# Shaping a nanobody against the toxin HicA

A methionine sits on a loop of our target, next to a proline, with strands on one side of the site and a helix on the other. The protein is the toxin HicA from Dehalococcoides, and our binder is a nanobody.

Target: MSIEKLINQIKANPNKVTEADCDKLLIASGYELRRSAGSHKVYHKANSMPITIISPKSSKYVRPEYVERMTKMLKLGE

Starting nanobody: QVQLQESGGGLVQAGGSLRLSCAASGSISSIEMAGWYRQAPGKQRELVAVIEGDWTWYADSVKGRFTISRDNAKNTVYLQMDSLRPEDTAVYYCNAEFPSERGTQYWGQGTQVTVSS

Here is the predicted structure of the unmutated complex.
């Protein structure tokens, strides 16, 4: 799946975004995974604020407020 | 209305230390994430330190010399700057995010740090 298609899917439904979706987009955007502790994964790129991805252990989906923050930080939605 | 106020800047000799503070005021909860940026004359603003929960990050140019920390009870973030060098001379700005408005960054007005040789 292309990054453009992935971006469109994430913007269309932030409630059904997996950690793998976020990882792919963040790596394509120049971020690296710098910390993984339980449900928390912190991605970082020099000169940028970090992007944290959180998903509950009982869910395959990232909490949508963190998807929305990721989208905002990457300037994908406006 | 949220406001961030930096303090603690000033003039210091090379090798010296300063502690910057960034106090948040307004009708909000604790700072969720914070960073310190600096901008020297004629240069781009650069991020030098970040704190979120127990995770911290430092730019290579300051690693080992600067320490970011926070005091949630005071809603304040600190930057301890040790072993200062003339190239650390810049206006330092704090930046913070709050849980109610993730992704919205608030900025202070800046505090000048001048390191003389």
């Amino acid at each position: 799946m292309s990054i453009e298609k992935l971006i469109n899917q994430i913007k269309a439904n932030p409630n059904k975004v997996t950690e793998a979706d976020c990882d792919k987009l963040l790596i394509a955007s120049g971020y690296e995974l710098r910390r993984s502790a339980g449900s928390h994964k912190v991605y970082h790129k020099a000169n940028s604020m970090p992007i944290t991805i959180i998903s509950p252990k009982s869910s395959k989906y990232v909490r949508p407020e963190y998807v929305e923050r990721m989208t905002k930080m990457l300037k994908l939605g406006e | 209305q949220v406001q961030l106020q930096e303090s603690g800047g000033g003039l210091v000799q090379a090798g010296g230390s300063l502690r910057l503070s960034c106090a948040a005021s307004g009708s909000i909860s604790s700072i969720e994430m914070a960073g310190w940026y600096r901008q020297a004359p004629g240069k781009q603003r650069e991020l030098v330190a970040v704190i979120e929960g127990d995770w911290t990050w430092y730019a290579d140019s300051v690693k080992g010399r600067f320490t970011i920390s926070r005091d949630n009870a005071k809603n304040t973030v600190y930057l301890q700057m040790d072993s200062l060098r003339p190239e650390d001379t810049a206006v330092y700005y704090c930046n913070a995010e709050f849980p109610s408005e993730r992704g919205t960054q608030y900025w202070g007005q800046g505090t000048q740090v001048t390191v003389s040789s």

We number sequentially along each chain, without an antibody numbering scheme. Every structure and effect here is predicted, and none comes from a binding measurement. Each mutant is built on the current lead, the best design so far, and compared with it.

## 1. Positions 33 and 57

We begin with M to K at position 33 in CDR1 and W to Y at position 57 in CDR2. The methionine rests on target M49, P50 and R69, and the tryptophan hydrogen-bonds to target H44. Predicted affinity is far lower, and no reliable pose emerges. Lysine may be repelled by R69, though either mutation could be responsible.

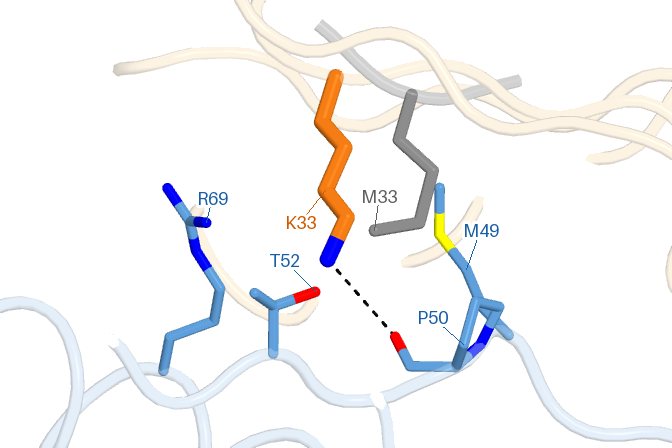
M to K at position 33 near target M49, P50 and R69, with old side chains gray, new ones orange and target residues blue. Only one of the repeated predictions is pictured each time, with dashes for its possible hydrogen bonds; some don't hold up in repeat predictions, and the text doesn't count them.

## 2. Positions 97 and 102

In CDR3 we try E to T at position 97 and R to W at position 102. The glutamate forms a salt bridge with target R69, while the arginine lies against target Y66 and R69. This mutant ranks worse. Its placement is uncertain, so we cannot separate lost charge from added bulk.

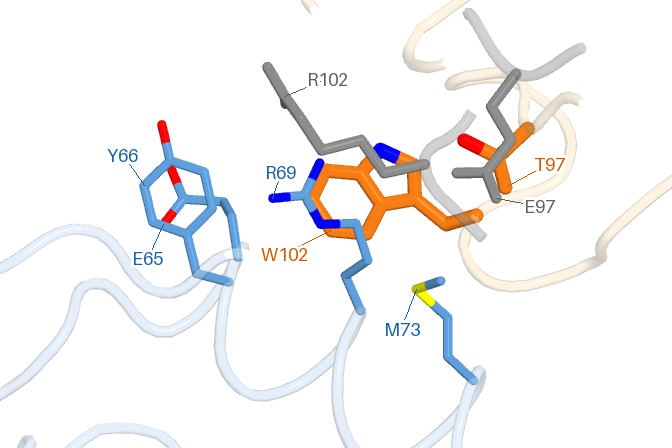
E to T at position 97 and R to W at position 102, with target E65, Y66 and R69.

## 3. Positions 34 and 102

Next come A to M at position 34, which grazes target M49, and R to Y at position 102, against the helix. By the model, this mutant is much less likely to bind. It has no dependable pose; perhaps a rigid ring fits poorly at 102.

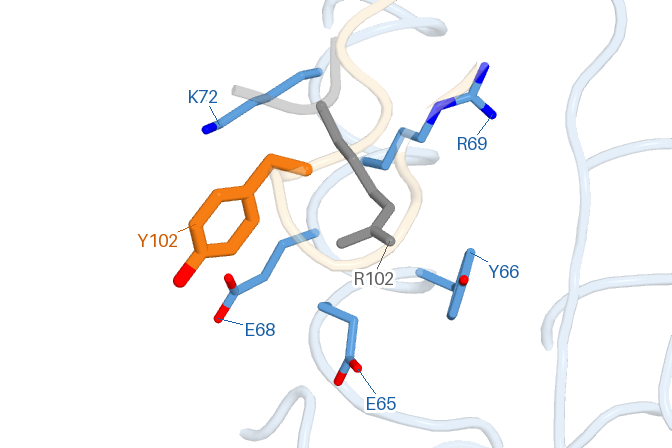
R to Y at position 102, with target E65, Y66 and R69.

## 4. Positions 50 and 55

In CDR2 we make V to P at position 50 and W to F at position 55. The valine touches target M49 and P50; the tryptophan covers target R35, V42, H44 and P50. Predicted affinity increases, and this becomes the current lead.

Proline keeps valine's partners, while phenylalanine trades R35 for R34. Binder W57 gains target A46, and binder T104 loses its hydrogen bond to target K72. A smaller ring or a stiffer backbone may improve the fit.

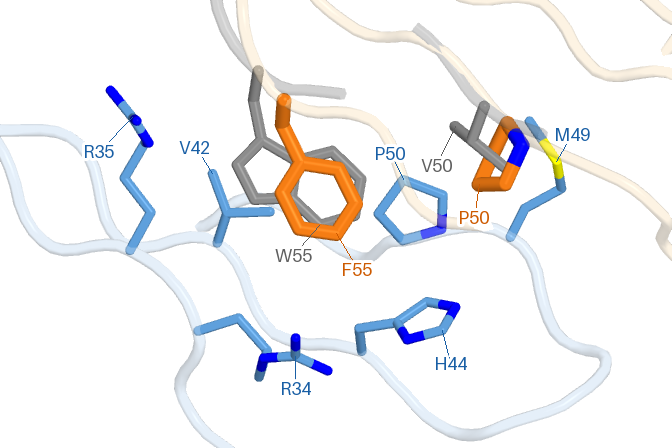
V to P at position 50 and W to F at position 55, with target R34, V42, H44, M49 and P50.

## 5. Positions 52 and 95

Now take E to D at position 52, which hydrogen-bonds to target T52, and N to Y at position 95, which brushes target M49. The pair is expected to hurt badly. Without a trustworthy pose, we can only suspect a poorly placed charge or a crowding tyrosine.

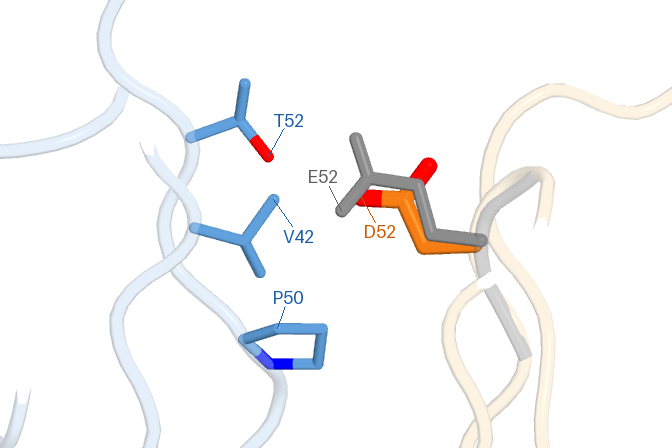
E to D at position 52, overlaid on the earlier pose with target V42, P50 and T52.

## 6. Positions 35 and 54

Here we have G to P at position 35 and D to Y at position 54. The glycine just reaches target M49, and the aspartate pairs with target R35. Predicted affinity decreases sharply, with no settled pose. Proline may distort the backbone, and tyrosine cannot form the salt bridge.

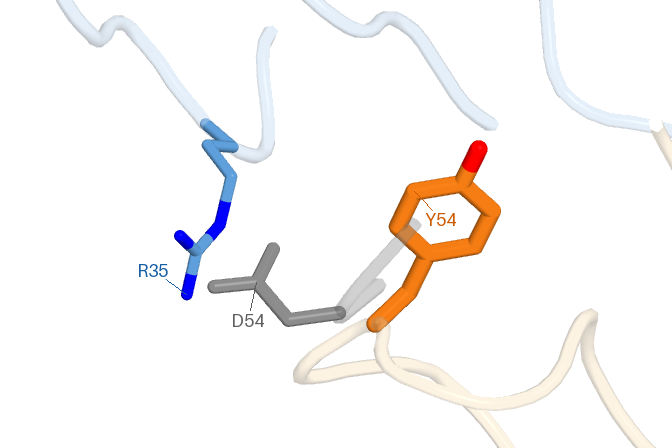
D to Y at position 54, overlaid on the earlier pose with target R35.

## 7. Positions 55 and 97

We try F to M at position 55, which spans the target's strands, and E to Q at position 97, the partner of target R69. The ranking is essentially unchanged, and the current lead stays.

Methionine touches only target R35 and V42, glutamine meets target M73, and binder D54 loses its salt bridge. Binder E32 and E52 now pair with R69, which may compensate.

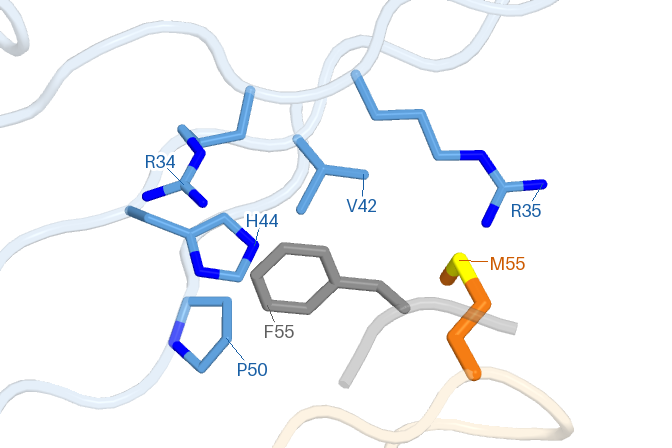
F to M at position 55, with target R34, R35, V42, H44 and P50.

## 8. Positions 35 and 50

This mutant combines G to M at position 35 with P to M at position 50. The glycine skims target M49, and the proline sits on target M49 and P50. It ranks far worse and cannot be placed reliably. Long side chains may leave the target's methionine too little room.

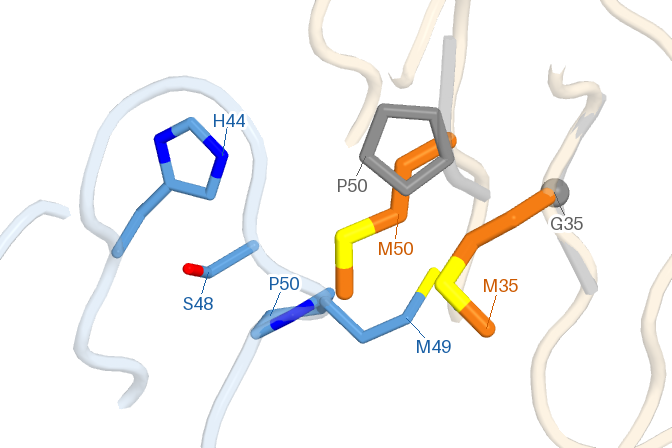
G to M at position 35 and P to M at position 50, overlaid on the earlier pose with target M49 and P50.

## 9. Positions 33 and 50

Consider M to Y at position 33, touching target M49 and R69, with P to M at position 50, on the same target loop. Predicted affinity is much lower. The pose is unresolved, but crowding is again plausible.

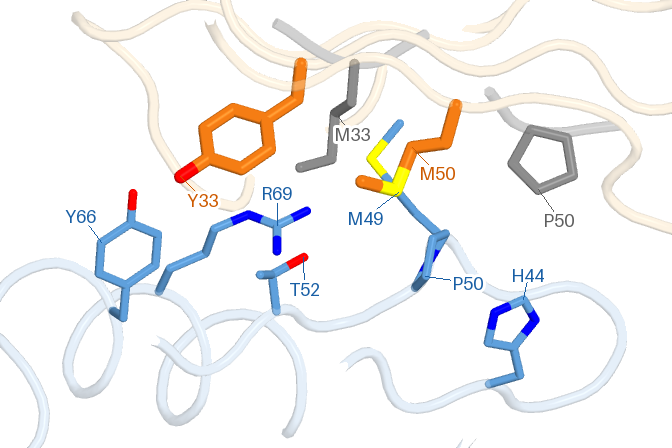
M to Y at position 33 and P to M at position 50, with target M49, P50 and R69.

## 10. Positions 103 and 104

In CDR3 we make G to S at position 103 and T to L at position 104. Both original residues graze target K72, and the glycine also grazes R69. These mutations are expected to hurt considerably.

Serine brushes target Y66, leucine finds no stable partner, and the binder shifts, losing hydrogen bonds to target N47 and T52 while binder E32 picks up T52. CDR3 may need glycine's flexibility.

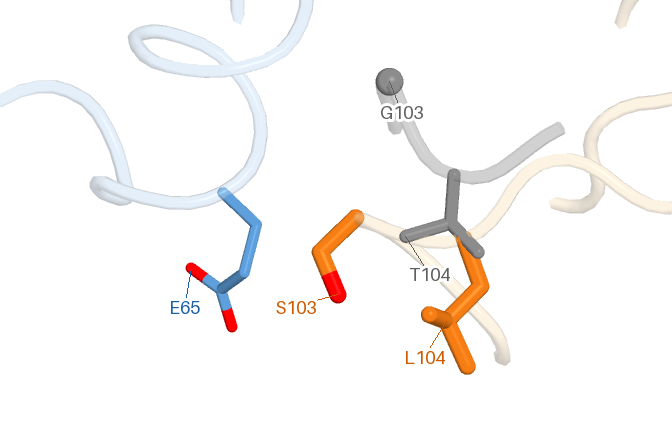
G to S at position 103 and T to L at position 104 near target E65, with the old binder overlaid on the new pose.

## 11. Positions 33 and 34

Now we pair M to V at position 33, against target M49 and R69, with A to S at position 34, at the edge of M49. The mutant is more likely to bind, by the model, and becomes the current lead.

Valine settles on target P50, as does binder E52, while serine still skims M49. The framework gives up some contact with the target loop. A compact side chain at 33 may seat more easily, though serine could contribute.

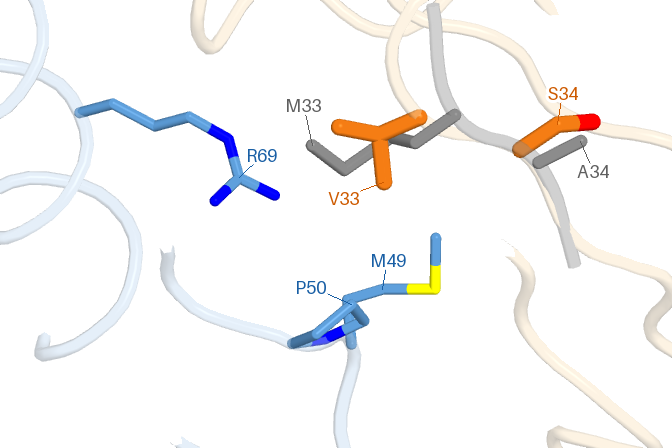
M to V at position 33 and A to S at position 34, with target M49, P50 and R69.

## 12. Positions 35 and 102

Next are G to F at position 35, beside target M49, and R to W at position 102. That arginine now forms a salt bridge with target E65 and a hydrogen bond with Y66. Predicted affinity decreases steeply. No credible pose appears, and either ring could be too bulky.

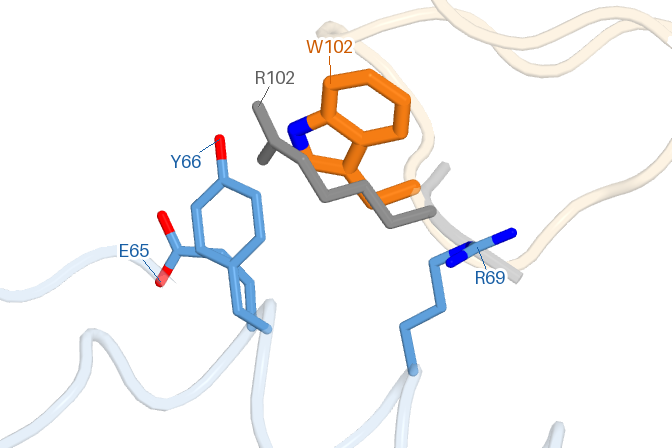
R to W at position 102, overlaid on the earlier pose with target E65, Y66 and R69.

## 13. Positions 52 and 102

We try E to T at position 52, removing a hydrogen bond to target T52, and R to L at position 102, removing the polar links to target E65 and Y66. This ranks better, and we carry both forward.

Threonine nestles against target V42 and P50, and leucine lies along E65, Y66 and R69. Binder E32 gains a hydrogen bond to Y66, and binder Y37 regains M49. Snug nonpolar contact may outweigh polar bonds that compete with water.

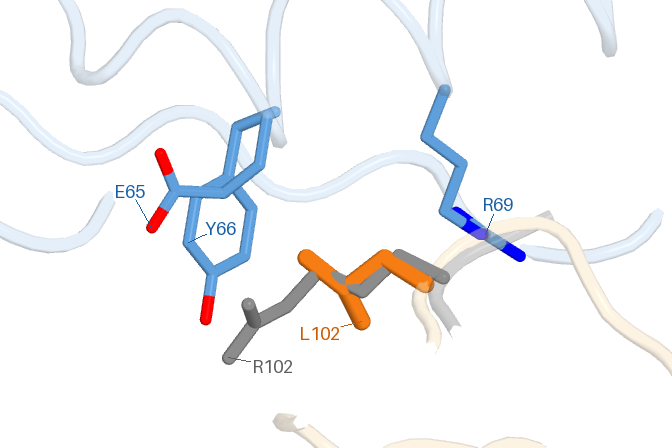
R to L at position 102, with target E65, Y66 and R69.

## 14. Positions 54 and 103

Take D to W at position 54, the partner of target R35, and G to P at position 103, near target R69 and K72. Predicted affinity is far lower.

Tryptophan touches target R35 and H40 and makes a backbone hydrogen bond to R35. Proline holds no contact, and binder L102 loses E65 and Y66. Proline may be bending CDR3 away, although the lost salt bridge could also matter.

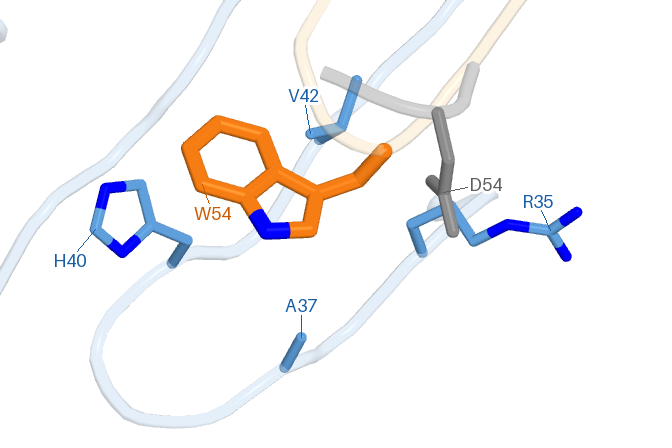
D to W at position 54, with target R35, H40 and V42.

## 15. Positions 33 and 57

Here we combine V to M at position 33, on target P50, with W to Y at position 57, across target H44, A46 and N47. The combination is expected to hurt.

Methionine adds M49 and R69, but binder E97 packs less against R69, and tyrosine retains only H44. The smaller ring may cover too little, or methionine may intrude.

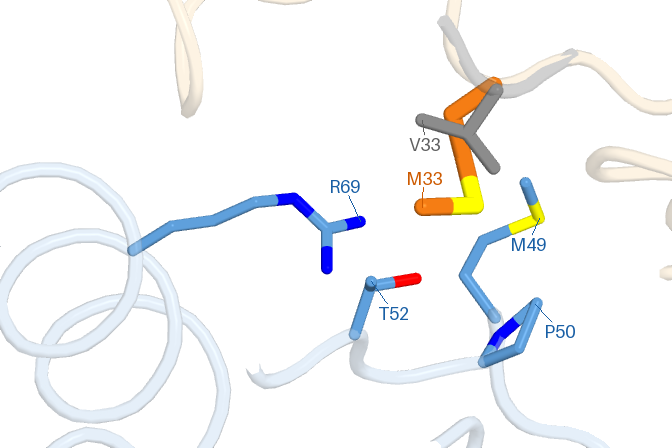
V to M at position 33, with target M49, P50 and R69.

## 16. Positions 32 and 102

We make E to L at position 32, which hydrogen-bonds to target Y66, and L to S at position 102, along the helix. By the model, binding becomes much less likely.

The new leucine touches Y66 without the hydrogen bond, and serine merely brushes target E65 and K72. Both mutations probably loosen the hold on the helix.

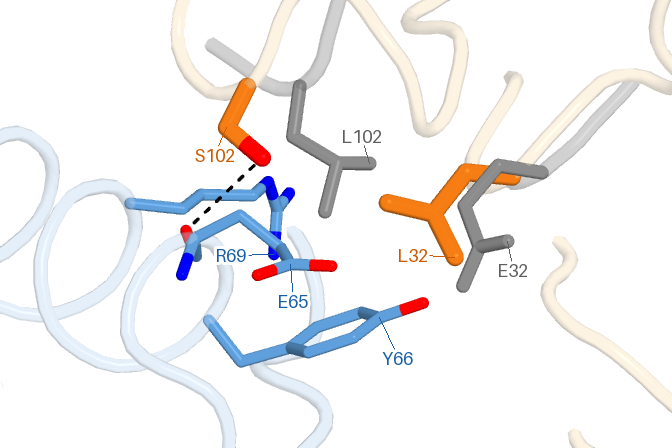
E to L at position 32 and L to S at position 102, with target E65, Y66 and R69.

## 17. Positions 55 and 102

This mutant has F to H at position 55, covering the strands and target P50, and L to P at position 102, on target E65, Y66 and R69. It ranks far worse.

Histidine keeps only V42. Proline loses Y66, though it gains a backbone hydrogen bond to target K72. Histidine may be too polar for this patch, and proline may reshape CDR3.

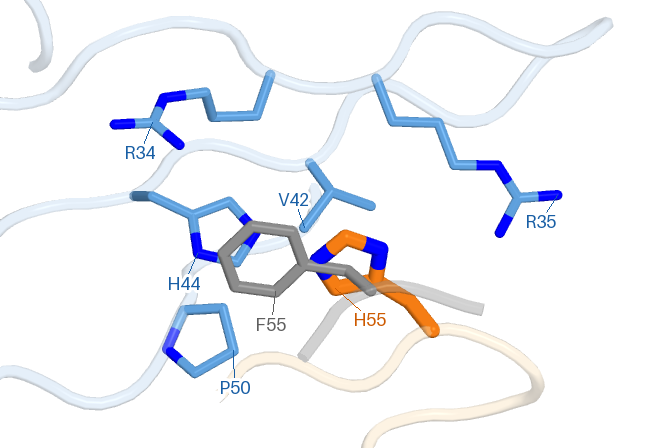
F to H at position 55, with target R34, R35, V42, H44 and P50.

## What HicA asks of a binder

The best design is mutant 13, which also carries the mutations of mutants 4 and 11. It ranks far better than the start, with a confidently predicted interface.

Final nanobody: QVQLQESGGGLVQAGGSLRLSCAASGSISSIEVSGWYRQAPGKQRELVAPITGDFTWYADSVKGRFTISRDNAKNTVYLQMDSLRPEDTAVYYCNAEFPSELGTQYWGQGTQVTVSS

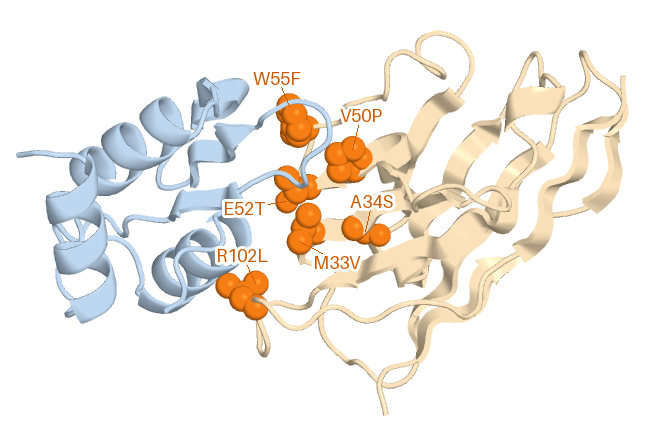
The final complex, with the target pale blue, the binder pale orange and side chains that differ from the start as orange spheres.

Because mutations come in pairs, each preference is an inference. Around target M49 and P50, the predictions favor compact binder residues: V33, P50 and T52, supported by framework Y37 and L47. Across the strands and adjoining loop, they favor binder F55 and W57, with D54 facing target R35. On the helix, they favor binder L102 for nonpolar contact, E32 to hydrogen-bond with target Y66, and an acid near target R69, supplied here by E97.

They favor keeping the binder's glycines at 35 and 103. They argue against bulk at binder positions 33 and 50, lysine at 33, histidine at 55, and aromatic rings, serine or proline at 102.